Engineer: How does a binder grip a site made largely of loops, where exposed aromatic rings sit among acidic side chains and backbone groups that otherwise bond with water? The target is a flavodoxin-like domain-containing protein from Candidatus Paceibacterota.

Target sequence: MTVSIIYATYSNSTTMASEVLKQALEAAGHAVSMSMAYEATPEMLKPADLVVLASPSWDFNDEEGQPHEDFFAFFEKMPKDVFSGKNCALLGLGDKNYNKFCGAVDVLRNQLEEFGSKITSEPLRLDQYYLNEAQCVEEIKSWAGEIVK

Starting minibinder, 83 residues: MKKKLSKKERKKYAKKIKKALEKLEKEQGISPEIVDNVYRSFRGQEFLSELVLIEDKEEKIERLDKAFGKGFGEAFYIIFKSQ

In silico complex, binder last:
């Protein structure tokens, strides 16, 4: 299967988590690309069997649990037909100290659903990646098997 | 990692971090993009509230370098600790 990972990050933990996911999927025989959300084009996404969106959560415009701002521009520039019927998965990085833990996942889910995408796996929500790296890595490896079923 | 920072503690550390970043920008010319990324990390769930809880100097510097670039961690640590 061809997988496209689209990510954005402030402190690089989402990049590292995405790299772990990419390596796990490649080890299972899938073709995987990674692109930052601001660099992504429709031509990159159209051939993908699965699109993974990976984002941290943060406070934006007085709302807790928002995705990285690059995802707002990402959805503005993408034609709806790129996502209509597209299989998608969601990877969130966050901190359980917040009321809306990994709330970015919920915002991105709503956007994908508005565009007509199919989200067939439970999103993965990682807690405090830098403090829990070994556990997060194991969660990503397990999840990689789930999203390609 | 049992200890959690309260909302009040996170705001306190965010203020100290902003002052350290302003010093780094003025004295060592770090890019505005790095300054912005560090600041946004403290308003977010990704990284910096938990990093305050890491006691070991070498581990803290390593994780700051992973987050914001090689060399950032030592420079930031020195200025932040001096406050």
């Amino acid at each position: 299967m061809t997988v496209s990972i689209i990510y954005a990050t402030y402190s690089n933990s989402t990049t590292m988590a995405s790299e772990v996911l990419k390596q796990a999927l490649e080890a299972a025989g899938h073709a995987v690309s990674m692109s930052m959300a601001y660099e992504a084009t429709p031509e990159m996404l159209k051939p993908a069997d699965l699109v993974v969106l990976a984002s941290p959560s943060w406070d934006f415009n007085d709302e807790e649990g928002q995705p990285h701002e690059d995802f707002f521009a990402f959805f503005e520039k993408m034609p709806k037909d790129v996502f209509s019927g597209k299989n998608c998965a969601l990877l969130g990085l966050g901190d359980k100290n917040y009321n809306k833990f990994c709330g970015a996942v919920d915002v991105l889910r709503n956007q994908l659903e508005e565009f007509g995408s199919k989200i067939t796996s439970e999103p993965l929500r990682l807690d405090q990646y830098y403090l829990n790296e070994a556990q997060c890595v194991e969660e990503i490896k397990s999840w990689a098997g789930e999203i390609v079923k | 990692m049992k200890k959690k920072l309260s909302k009040k503690e996170r705001k306190k550390y965010a203020k100290k971090i902003k002052k350290a970043l302003e010093k780094l920008e003025k004295e060592q010319g770090i890019s505005p993009e790095i300054v912005d990324n560090v600041y946004r990390s403290f308003r977010g769930q990704e990284f910096l509230s938990e990093l305050v809880l890491i006691e070991d100097k070498e581990e803290k510097i390593e994780r700051l370098d992973k987050a914001f670039g090689k060399g950032f961690g030592e420079a930031f640590y020195i200025i932040f600790k001096s406050q």

Analyst: It has to cover the rings and replace the hydrogen bonds it displaces. Every structure and effect here is computed, with no experimental confirmation. The starting design, our first baseline, has no reliable predicted pose.

Engineer: Is R10K with E46L, in the binder's first and third helices, a gain or a loss?

Analyst: Seemingly a loss. Neither design docks convincingly, so the comparison is uncertain and no contacts explain it.

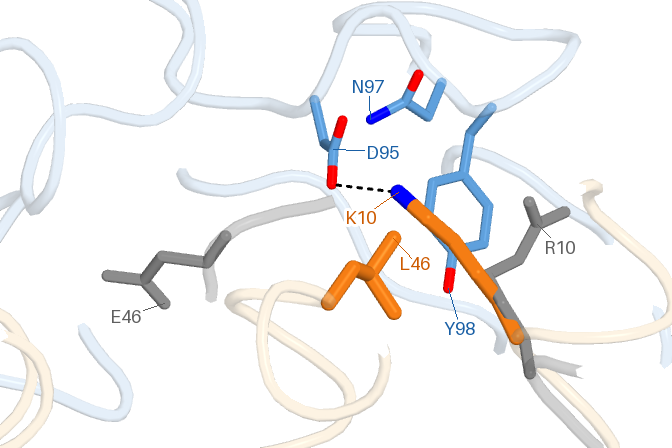
R10K and E46L near target D95, N97 and Y98, with the old binder laid onto the new pose, old side chains gray, new ones orange and target residues blue. The close-ups each come from a single predicted structure, whose polar contacts are dashed; the text goes by what most predictions agree on, which may be fewer bonds.

Engineer: After E46R alone, does the binder attach better?

Analyst: No, it is predicted to attach less well. The charge reversal leaves the pose unresolved, so the same doubt applies.

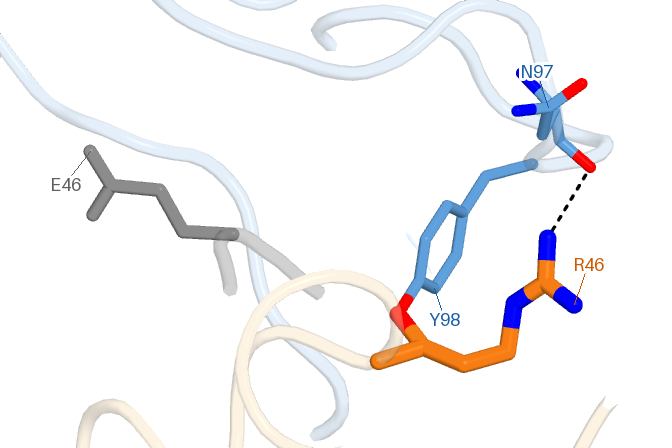
E46R near target N97 and Y98, with the old binder laid onto the new pose.

Engineer: Does E50F, in the third helix, make a weaker binder?

Analyst: No, a stronger one in the prediction, and it becomes the baseline. A credible pose appears, with F50 just grazing target L131. A nonpolar ring plausibly suits that leucine better than a carboxylate, though so light a contact explains little.

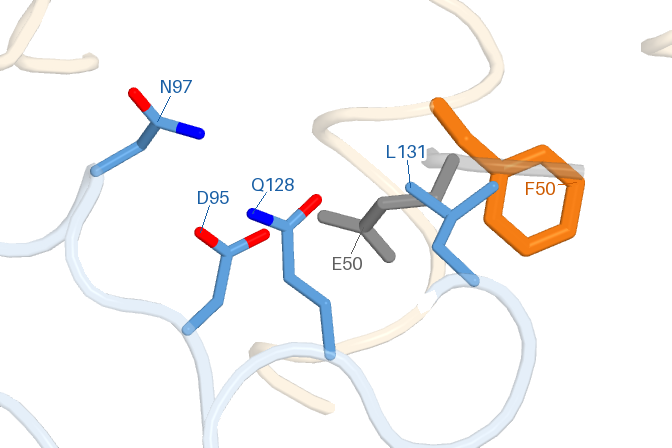
E50F with target D95, N97, Q128 and L131.

Engineer: Do Q45E and S49N together improve complementarity?

Analyst: No, predicted binding worsens sharply and the pose becomes unreliable. In the baseline, the binder's loop residue Q45 hydrogen-bonds to the backbone of target D95, K100 and C102, while S49 in the third helix bonds to D95. Either change could be responsible.

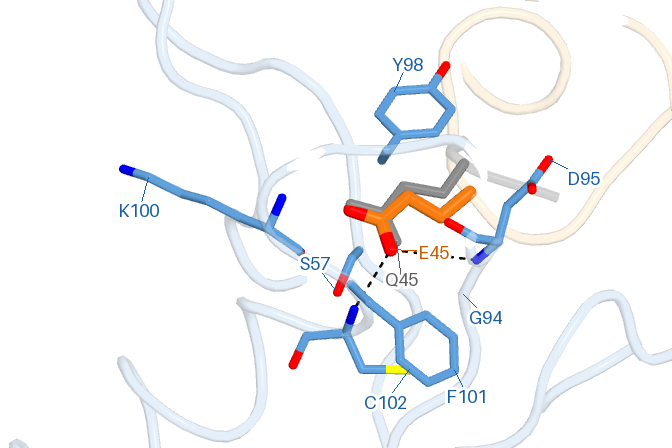
Q45E with target S57, D95, Y98, K100 and C102.

Engineer: Is Q45S by itself a gain or a loss?

Analyst: Seemingly a large loss, again without a dependable pose. Besides its hydrogen bonds, glutamine packs against target S57, G94, D95 and Y98. Serine is probably too short to fill that space or reach those backbone groups.

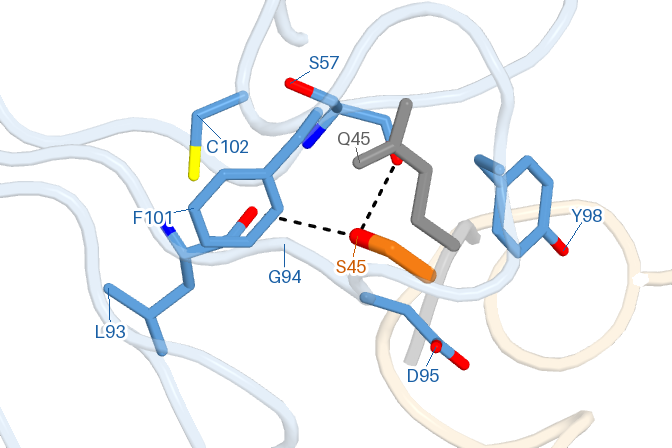
Q45S with target S57, G94, D95, Y98 and C102.

Engineer: After N37R in the second helix and R63K in the fourth, does the binder attach better?

Analyst: Yes, it is predicted to, and both join the baseline. N37 has no consistent partner, whereas R37 brushes target Y10 and S11. K63 stays against target L131 but loses arginine's bond to the Y130 backbone. Elsewhere, binder R43 gains a backbone bond with target D59, and F50 settles onto L131. The credit cannot be divided.

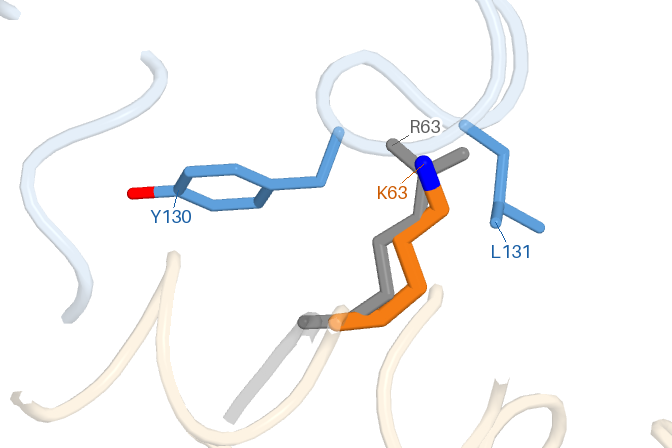
R63K with target Y130 and L131.

Engineer: Do R37H and R43Y, both in the second helix, weaken binding?

Analyst: Yes, the model has it weaker. H37 rests more fully on target Y10, but Y43 only skims W58 and D59, losing the backbone bond to D59. Binder L5 also leaves target N97 and Y98. These losses may outweigh the new packing.

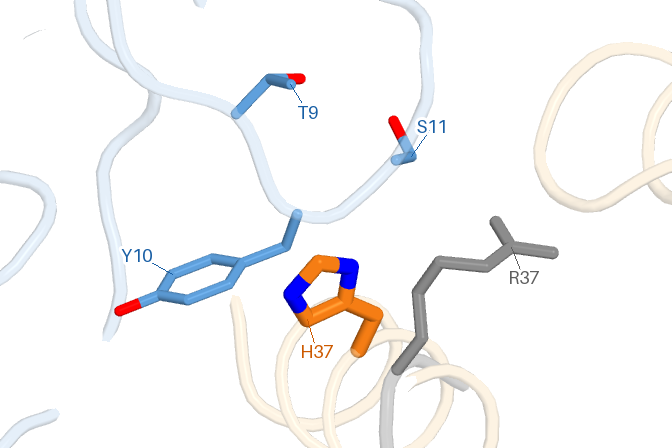
R37H with target T9, Y10 and S11.

Engineer: Does R43K improve complementarity?

Analyst: No, predicted binding worsens. Lysine keeps the charge and the backbone bond to target D59, so local contacts do not explain it. Farther away, binder F50 and L53 lose their packing on target L131 and N97, which new contacts in the fourth helix apparently fail to offset.

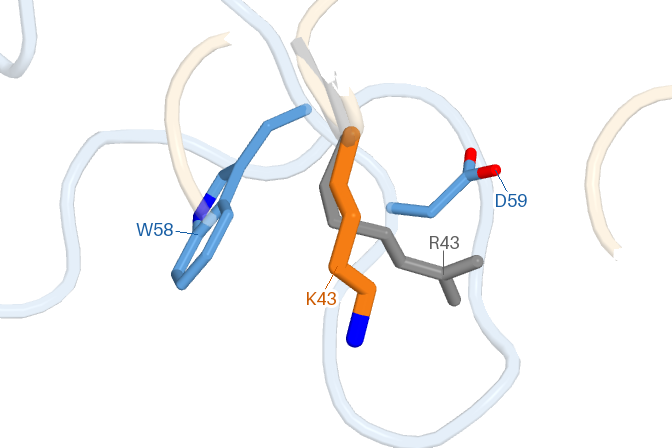
R43K with target W58 and D59.

Engineer: On the present baseline, is E46R a gain or a loss?

Analyst: Seemingly a large loss, with no trustworthy pose. Binder E46 lies against target Y130 and hydrogen-bonds to its backbone. A carboxylate can accept a bond from a backbone NH, a role that the longer, positive arginine is unlikely to fill.

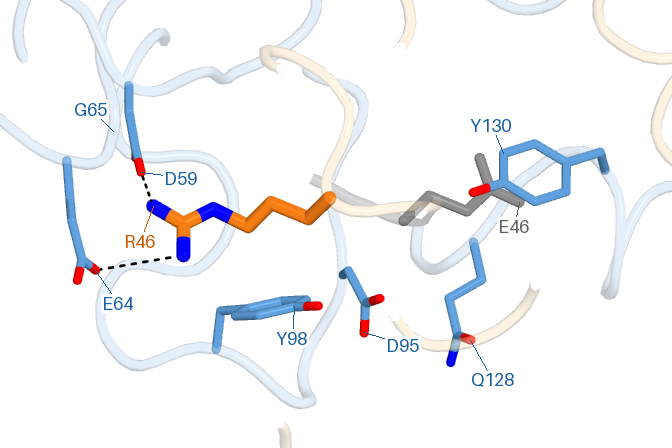
E46R with target D95, Y98, Q128 and Y130.

Engineer: After R40K in the second helix and Q45L, does the binder attach better?

Analyst: No, it is predicted to attach far less well, and docking becomes uncertain. Baseline R40 packs on target Y10 and W58 and forms a salt bridge with E69. Lysine retains that charge, whereas leucine cannot make glutamine's side-chain hydrogen bonds. Q45L is the likelier cause, though it is not isolated.

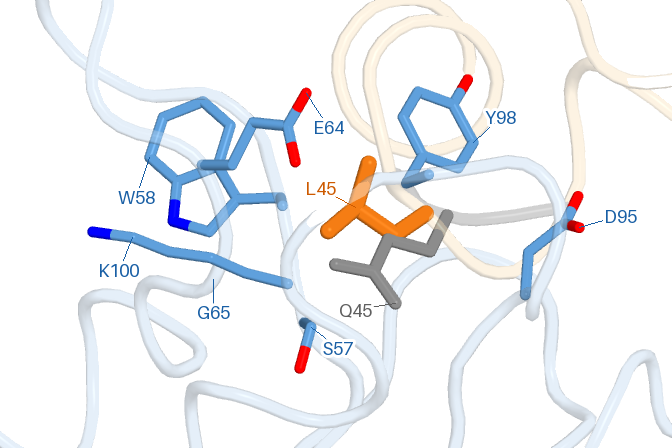
Q45L with target S57, W58, D95, Y98 and K100.

Engineer: Do R37N and Q45E make a weaker binder?

Analyst: Yes, weaker by prediction, though this variant holds a pose. N37 only grazes target Y10. E45 keeps glutamine's packing and its backbone bond with target S57, but loses the bonds to D95, K100 and C102. That suggests shape alone is insufficient, since glutamate lacks the amide's hydrogen-bond donor, although the reversion at 37 may contribute.

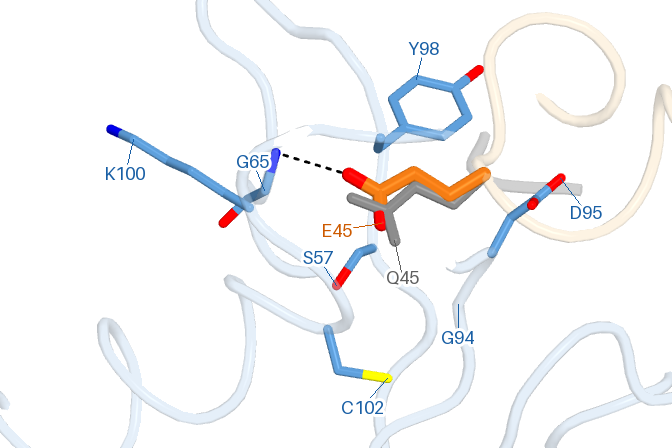
Q45E with target S57, G94, D95, K100 and C102.

Engineer: Does Q45H, with K66L in the fourth helix, improve complementarity?

Analyst: No, computed binding worsens. H45 bonds to target D59 and reaches W58, but gives up the bonds to the D95, K100 and C102 backbone. L66 trades lysine's Y130 packing and E133 salt bridge for contacts with target M16 and N12. Both changes remove polar interactions, so either may be costly.

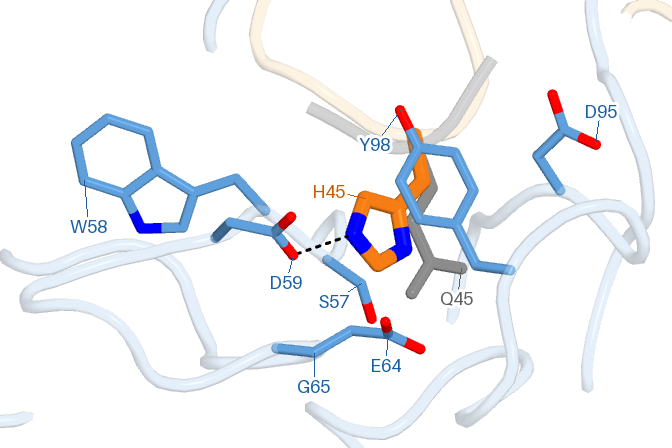
Q45H with target S57, W58, D59, D95 and Y98.

Engineer: Is S49R a gain or a loss?

Analyst: Seemingly neither, so the baseline stays. Serine hydrogen-bonds to target D95 and N97. Arginine forms a salt bridge with D95, lies against N97 and bonds to Q128, but binder L5 loses its hold on N97 and Y98. The gains and losses may cancel.

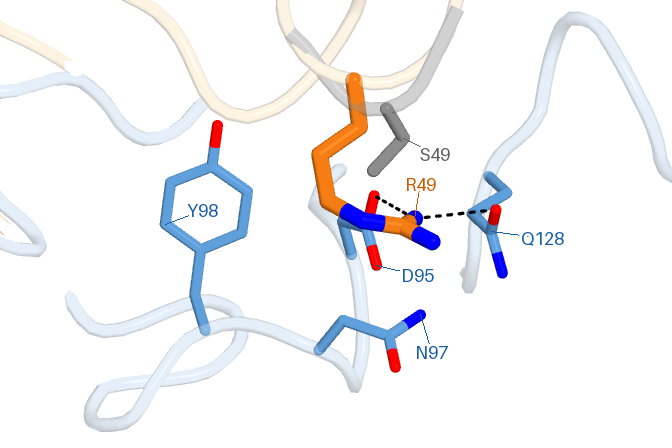
S49R with target D95, N97, Y98 and Q128.

Engineer: After E46K, does the binder attach better?

Analyst: No, it is predicted to attach far less well, with no reliable pose. Like arginine, lysine reverses the charge and cannot accept a hydrogen bond, which probably disrupts glutamate's fit against target Y130.

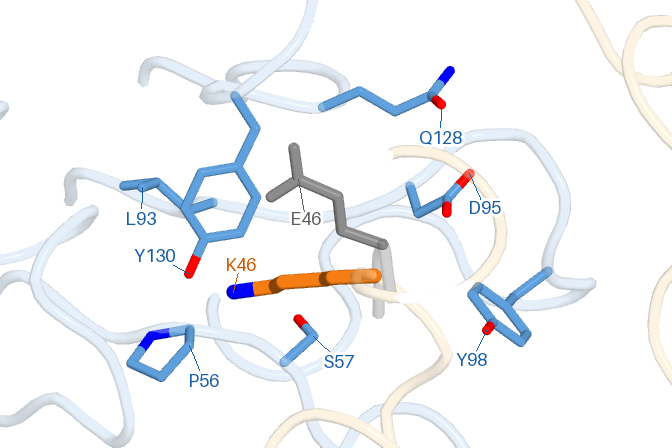
E46K with target D95, Y98, Q128 and Y130.

Engineer: Does F47M, in the third helix, weaken binding?

Analyst: No, predicted binding is much stronger, and this becomes the baseline. Phenylalanine packs on target S11 and Y130, while methionine only brushes Y98, so its own contacts do not explain the gain. Elsewhere, binder R43 gains a salt bridge with target D59, and S41 and K4 pack on Y10 and N99, though other contacts disappear. A slimmer, flexible side chain may let the binder seat differently.

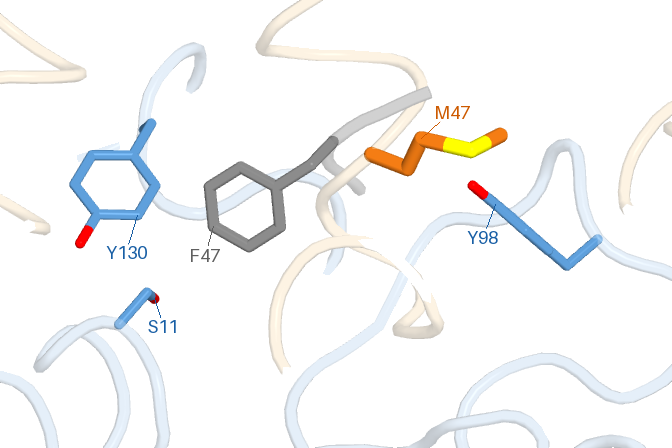
F47M with target S11, Y98 and Y130.

Engineer: Do R40K and K66R improve complementarity?

Analyst: Yes, predicted binding improves, and both are kept. Binder position 40 still packs on target Y10 and W58 and pairs with E69, while position 66 still packs on M16 and pairs with E133. With the partners unchanged, the contacts do not reveal which change helps or why.

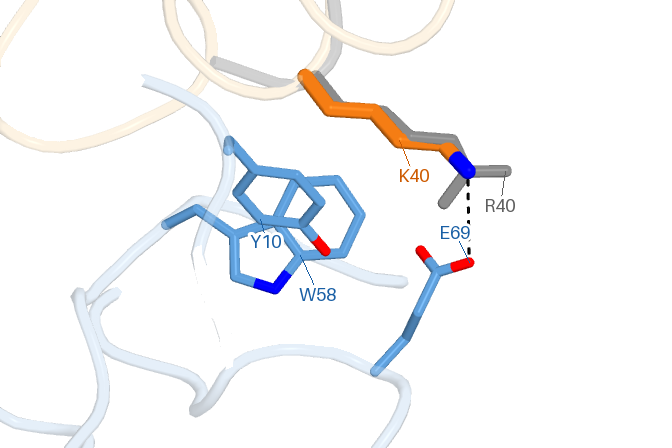
R40K with target Y10, W58 and E69.

Engineer: Which design is best overall?

Analyst: That variant, carrying N37R, R40K, F47M, E50F, R63K and K66R. It has a confidently modelled interface and far better predicted binding than the start.

Final sequence: MKKKLSKKERKKYAKKIKKALEKLEKEQGISPEIVDRVYKSFRGQEMLSFLVLIEDKEEKIEKLDRAFGKGFGEAFYIIFKSQ

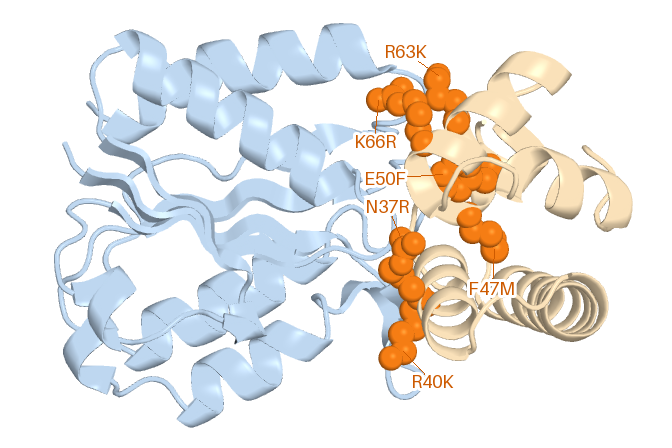
The whole final complex, with the target pale blue, the binder pale orange and side chains that differ from the start as orange spheres.

Engineer: What does this target want from a binder?

Analyst: The predictions favor glutamine at binder position 45, bonding to the backbone of target D95, K100 and C102. Beside it they favor glutamate at 46, which in the final model bonds to target S11 and S13 and rests on Y130. Methionine is preferred to phenylalanine at 47.

Nonpolar binder side chains cover the exposed surface: L5 and L48 on target Y98, F50 on Y130, and L53 and I54 on L131. Positive ones meet the acids: binder K7 and K11 with target D62, R10 with D59 and E64, K40 with E69, R43 with D59, and R66 with E133. Many of these roles rest on modelled contacts alone.

The predictions argue against replacing Q45, putting a positive charge at 46, or assuming that lysine can stand in for arginine at 43. They also warn against judging a change by its own contacts, since an added salt bridge can bring no net gain while a side chain that touches less can improve the whole fit.